# A nanobody against the sheet and helices of a ParE-like toxin

The surface this nanobody covers is a patch of β-sheet flanked by two helices, one near the target's N-terminus and one at its C-terminus. The target is a ParE-like toxin domain-containing protein from Bacillota, of the type II toxin-antitoxin family.

Target: MMYKAVLLPRAEKQLRKLKDRGLIQEFRECLREICEQPSRKSKVGDLQGVWAHGFSYRGVSYRVAYFLDREKQTVYVIGLGSHEGFWEEIKRYLK

Starting nanobody: DVQLQASGGGSVQAGGSLRLSCVASQNISRFNILGWYRQVPGSQRERVALIVGRSTIYAGSVEGRFTISRDNAKNSIYLQMNNLKPEDSAVYYCRALNYNSYWGQGTQVTVSS

Predicted starting complex, target first:
Amino acid sequence: MMYKAVLLPRAEKQLRKLKDRGLIQEFRECLREICEQPSRKSKVGDLQGVWAHGFSYRGVSYRVAYFLDREKQTVYVIGLGSHEGFWEEIKRYLK
Amino acid sequence: DVQLQASGGGSVQAGGSLRLSCVASQNISRFNILGWYRQVPGSQRERVALIVGRSTIYAGSVEGRFTISRDNAKNSIYLQMNNLKPEDSAVYYCRALNYNSYWGQGTQVTVSS
């Protein structure tokens, strides 16, 4: 069963600011993959309850961080961005 | 600015219960994440429980014993703490998070053996 994705406002704003149509499509595909198998992605050990999935685009690593609710079959997207500095930003937001 | 006022802390024997309350000065429905954190002197503040959208997330050490909830009509966030243990002793802080982060002043919980 496919999960539903809910972009939290910070993640929604990040996506809206992207101008590269190819990158936007890669993020959409990443979200689709998350929703198909959300518990099969990497857990973030330092941030309890947070999962991550990523991709590469034009030589840059990108990641999506999310919370997972199995009962409601919902993925709450916290943030998206490139690998460098991404986790420090997510930690600062959630810590 | 949003202001958060935490209350409900106190002293209780192990096995007891407490209910923490946190009243916000603005409508809490405008926040993405609501939560309770706790801190023991000399340690980093740790995340205890969150409300994210319609979902809740708990630290493993409190799962099954603590329940976070909200009452939008009262602009309040609650933490029901059951079967308390001495290791739960800490200052508890409520938090409301959107683009900005707002913290309550804290309320002391002390659990004695």

CDR2 lies across the target's strand residues F67, D69 and Y76, while CDR3 and part of the framework meet its terminal Y93, L94 and K95. Numbering is sequential along each chain, not by an antibody scheme. All structures and outcomes here are computed predictions, and none is a laboratory measurement. Each round edits the nanobody's best design so far, the parent.

## The helices and the edge of the sheet

Round 1 makes L97->G, N98->H and Y99->I. In the parent, L97 rests on target Y93, N98 hydrogen-bonds to it through backbone, and Y99 touches target K13. The modelled interaction gets weaker, and no reliable pose emerges. Stripping away the leucine side chain may contribute, but the edits cannot be separated.

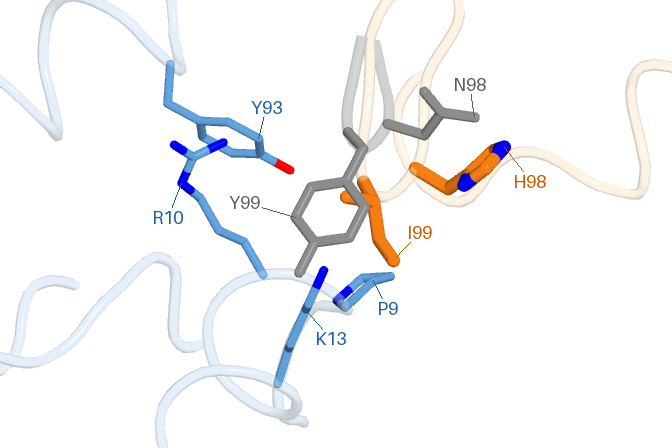
Y99->I and N98->H near target P9, R10, K13 and Y93, with old side chains gray, new ones orange and target residues blue. Here and below, any dashes link polar atoms that lie close in one sampled model; the text follows the consensus of the predictions, so the two can differ.

Round 2 combines N32->F, G53->M and R54->S. N32 sits against target P9, G53 grazes target Y76, and R54 lies on target K72 with a backbone hydrogen bond to Y76. The set is predicted to strengthen binding and becomes the parent. F32 stays on P9, M53 covers L8 and Y76, and S54 hydrogen-bonds to Y76. Added nonpolar contact or the removal of an arginine beside a lysine could explain the gain.

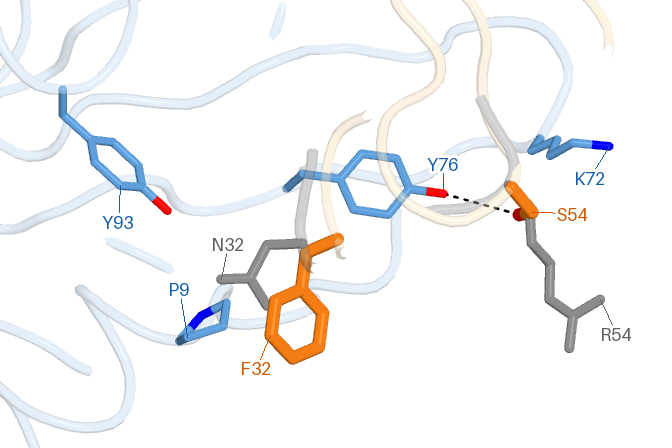
R54->S and N32->F with target P9, K72, Y76 and Y93.

Round 3 tries I33->W, S55->D and R95->N. I33 brushes target F67 and L94, S55 hydrogen-bonds to target D69 and Y76, and R95 bonds to the backbone of target Y93, L94 and K95. Predicted binding weakens sharply, with no dependable pose. Aspartate may repel D69, and asparagine probably lacks arginine's reach.

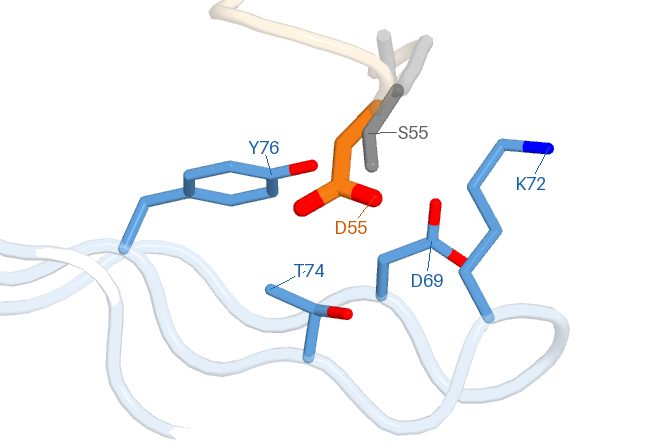
S55->D laid onto the parent's pose, with target D69, K72, T74 and Y76.

Round 4 brings R95->W, L97->F and Y99->I. R95 holds the target's terminal backbone, L97 meets target Y93, and Y99 now rests on target P9. The modelled interaction gets much weaker, and the nanobody cannot be placed with confidence. Losing R95 is a plausible cause, since a positive charge suits the exposed carbonyls at the end of a helix.

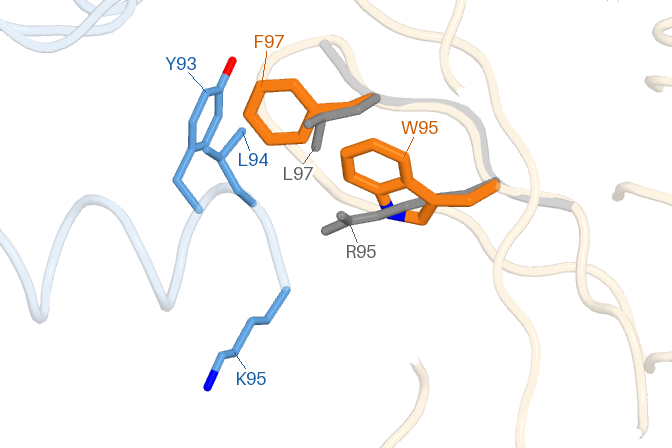
R95->W and L97->F overlaid on the parent's pose, beside target Y93, L94 and K95.

In round 5 the edits are M53->Y, R95->D and N98->I. M53 covers target L8 and Y76, while R95 and N98 make hydrogen bonds at the target's C-terminal end. A large loss of binding is predicted, and the pose is uncertain. Every replacement of R95 has fared badly, suggesting that it anchors this end, though it is never edited alone.

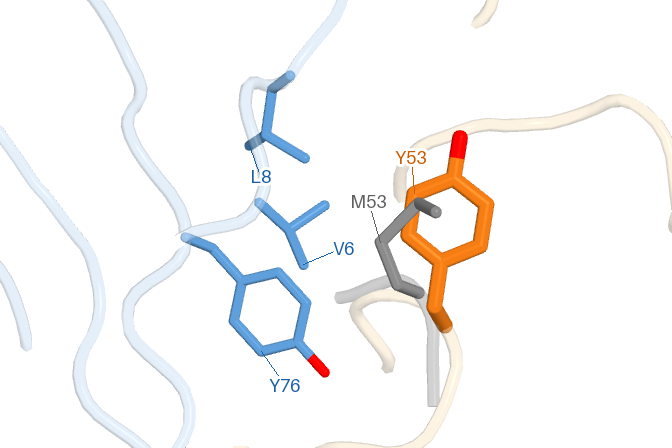
M53->Y placed on the parent's pose, with target V6, L8 and Y76.

## The face of the sheet

Round 6 makes L50->Y, S54->T and L97->F, at residues touching target F67, Y76 and Y93 respectively. These edits are predicted to weaken binding greatly and leave no trustworthy pose. Tyrosine may be too bulky or polar against F67, although the other edits could share the blame.

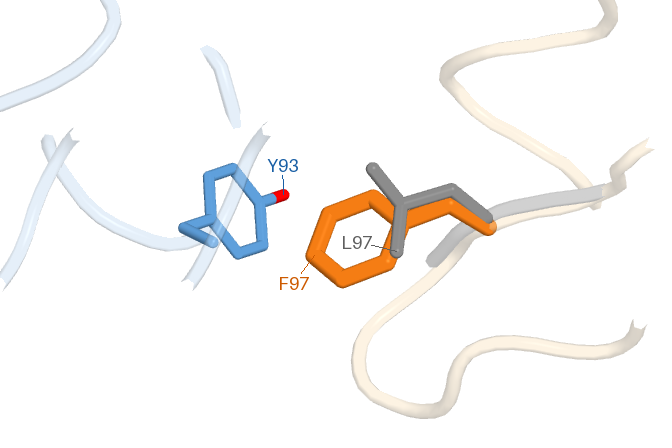
L97->F superimposed on the parent's pose, next to target Y93.

Round 7 is the single edit V52->K, where valine nestles among target L8, F67 and Y76. The modelled interaction gets far weaker, with no settled arrangement. Lysine probably brings a long, charged side chain into a snug nonpolar site.

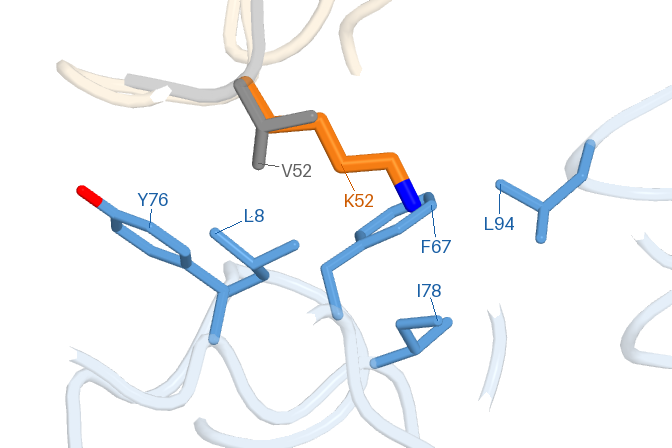
V52->K laid onto the parent's pose, among target L8, F67, Y76, I78 and L94.

Round 8 joins L50->F, S54->G and Y58->V. L50 leans on target F67, S54 bonds to target Y76, and Y58 skims target Q48. Predicted binding weakens, and the placement is unreliable. An aromatic ring at position 50 may again fit poorly, and glycine may loosen the loop.

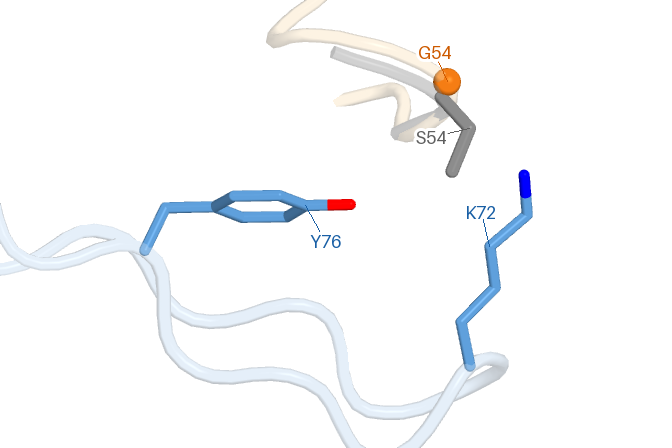
S54->G near target K72 and Y76.

Round 9 changes only the leucine against target F67, with L50->S. The edit is predicted to weaken binding severely, and no convincing pose forms. Serine likely leaves F67 poorly covered. Together with the aromatic variants, this suggests a need for a medium-sized nonpolar side chain.

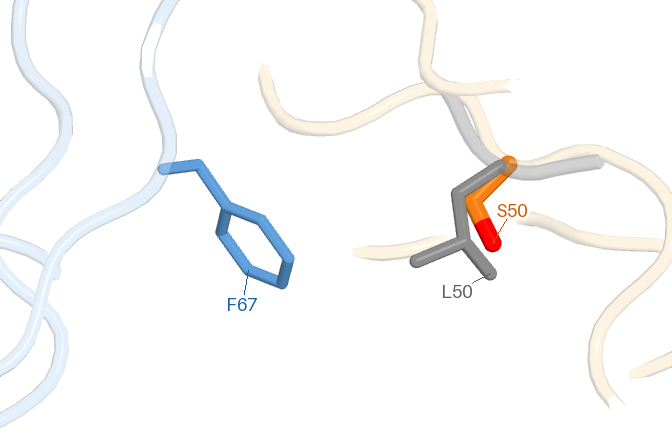
L50->S overlaid on the parent's pose, facing target F67.

Round 10 applies V52->K, M53->I and Y99->V. V52 and M53 share target L8 and Y76, V52 also meets target F67, and Y99 touches target P9. The modelled interaction gets weaker, again without a secure pose. The lysine could account for this, though nothing in the contacts explains why the drop is smaller than with lysine alone.

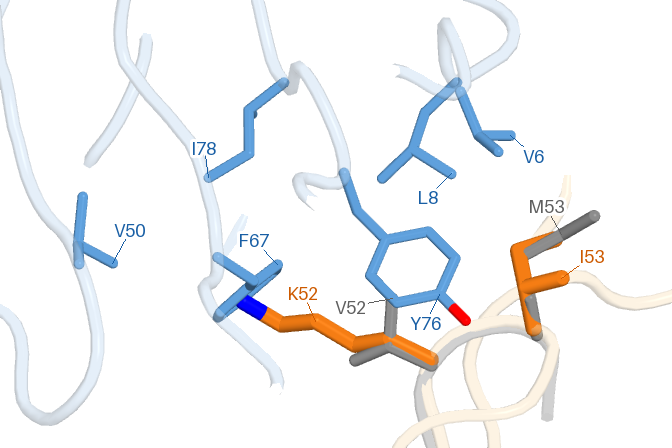
V52->K and M53->I placed on the parent's pose, with target V6, L8, V50, F67, Y76 and I78.

Round 11 makes M53->S, shortening the side chain on target L8 and Y76. Predicted binding is essentially unchanged, and the parent stays. Serine keeps Y76 but loses L8, and the nanobody's S54 loses its hydrogen bond to Y76. Those contacts appear dispensable, so methionine's bulk is unlikely to explain round 2 by itself.

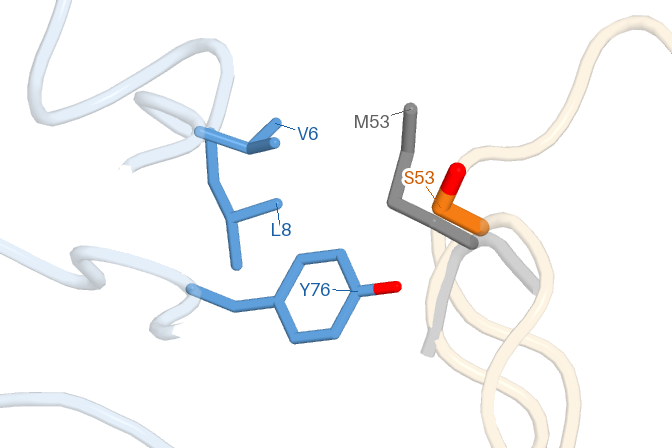
M53->S with target V6, L8 and Y76.

Round 12 makes I57->F, where isoleucine touches only target F67. The modelled interaction gets much stronger, and this design becomes the parent. F57 keeps F67 and extends to target L68, D69 and Y76. The broad, flat ring probably covers sheet surface that isoleucine cannot reach.

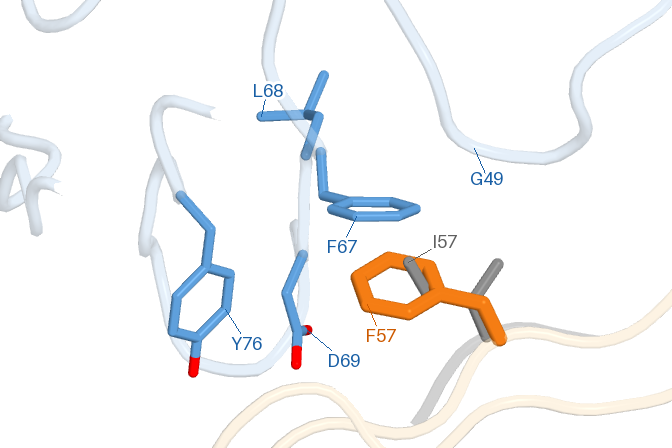
I57->F with target G49, F67, L68, D69 and Y76.

## Where sheet and helices meet

Round 13 combines F32->P, I33->F and L97->F. F32 lies on target P9, I33 only brushes target L94, and L97 rests on target Y93. The combination is predicted to strengthen binding and is carried forward. P32 retains P9, F33 reaches target L8, I78 and Y93, and F97 spans Y93 and L94. The nanobody's N98 gains P9, its Y99 touches target R10 and bonds to the P9 backbone, and its V52 leaves L8. The new rings plausibly fill the space between sheet and helix, though neither is tested alone. L97->F also appeared in rounds 4 and 6, so those losses may owe more to its companions.

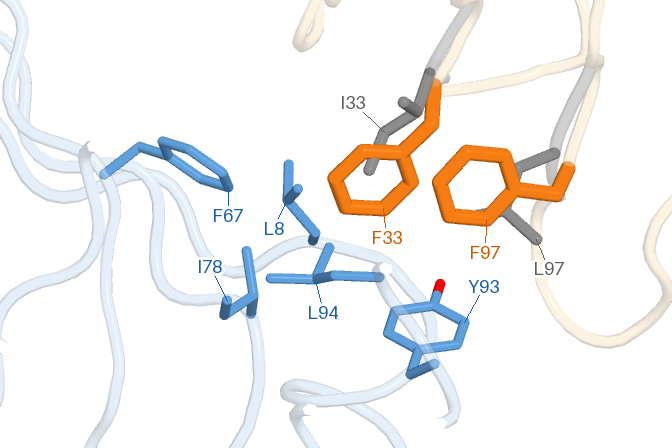
I33->F and L97->F among target L8, F67, I78, Y93 and L94.

Round 14 tries S55->G, Y58->F and Y99->N. S55 bonds to target D69 and Y76, Y58 grazes target Q48, and Y99 lies along target P9, R10 and K13. Binding is predicted to weaken. G55 keeps only a backbone bond to Y76, neither F58 nor N99 holds a lasting contact, and the nanobody's N98 leaves P9. Added contacts from P32, V52 and M53 to target L8 or V6 apparently fail to compensate.

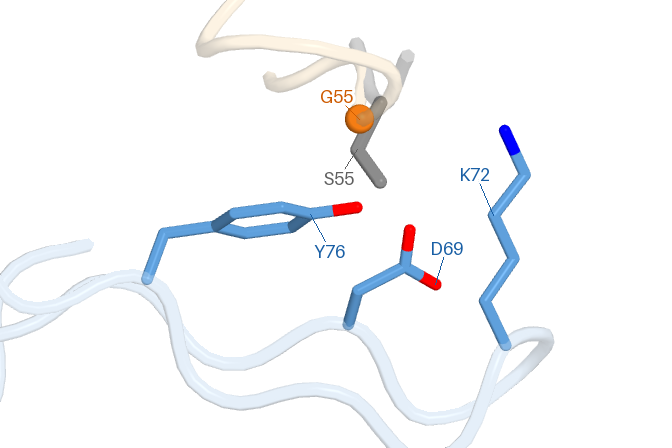
S55->G beside target D69, K72 and Y76.

Round 15 makes F33->K, V52->Y and N98->M. F33 sits among target L8, I78 and Y93, V52 meets target F67 and Y76, and N98 touches target P9 and Y93. The modelled interaction gets far weaker and yields no credible pose. Lysine probably suits that nonpolar hollow poorly, and tyrosine may overfill the snug site at position 52.

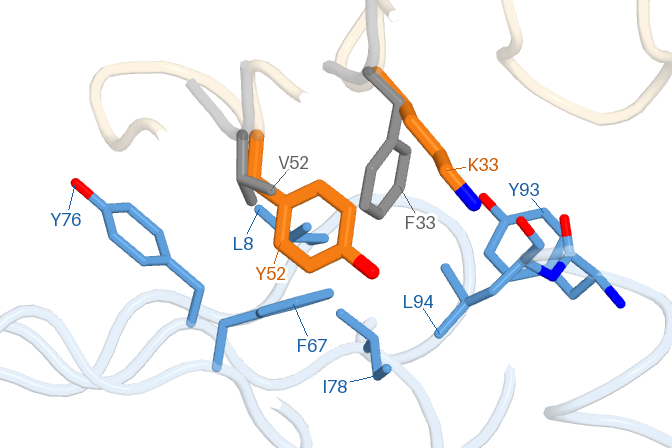
V52->Y and F33->K laid onto the parent's pose, with target L8, F67, Y76, I78, Y93 and L94.

Round 16 brings F57->L, A59->K and Y99->F. F57 spreads over target F67, L68, D69 and Y76, A59 skims target Q48, and Y99 lines the target's N-terminal helix. Predicted binding weakens. L57 touches only F67, K59 rests on Q48, and F99 stays on the helix without the hydrogen bond to target P9. The nanobody's V52 regains target L8, while its F33 loses target I78. Reduced coverage at position 57 is a likely contributor, mirroring round 12.

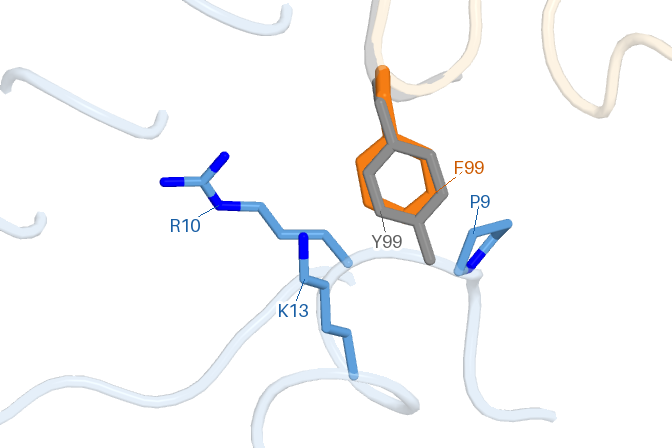
Y99->F against target P9, R10 and K13.

## What the target wants

The best design comes from round 13, has a confidently modelled interface, and is predicted to bind far more strongly than the start. It carries N32->P, I33->F, G53->M, R54->S, I57->F and L97->F.

Final nanobody: DVQLQASGGGSVQAGGSLRLSCVASQNISRFPFLGWYRQVPGSQRERVALIVMSSTFYAGSVEGRFTISRDNAKNSIYLQMNNLKPEDSAVYYCRAFNYNSYWGQGTQVTVSS

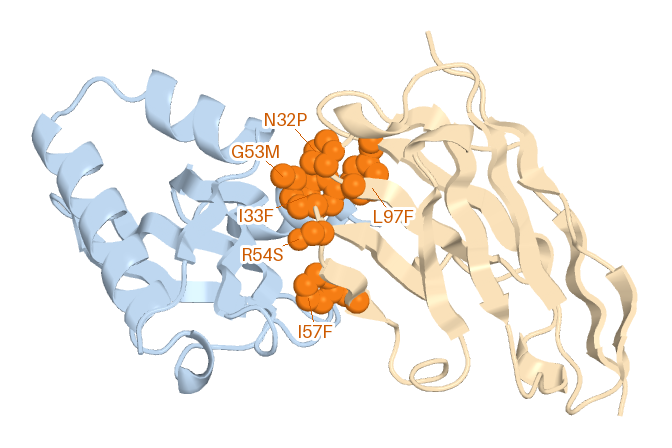
The whole final complex, target pale blue and nanobody pale orange, with side chains that differ from the start as orange spheres.

The predictions favor nonpolar cover over target F67 and Y76, with leucine at nanobody position 50, compact valine at 52 and phenylalanine at 57. These have the clearest support, from single edits. Grouped edits also point to phenylalanines at 33 and 97 around target Y93, while position 53 accepts serine or methionine.

Around that core, the models favor S55 bonding to target D69 and Y76, R95 holding the target's terminal backbone, and Y99 along its N-terminal helix. The framework's Y37 and R47 bond to target L94 and Q48 but remain untested. The predictions argue against lysine at 52, serine at 50 and, less directly, against aromatics at either position, charge at 33, aspartate at 55 and any loss of R95.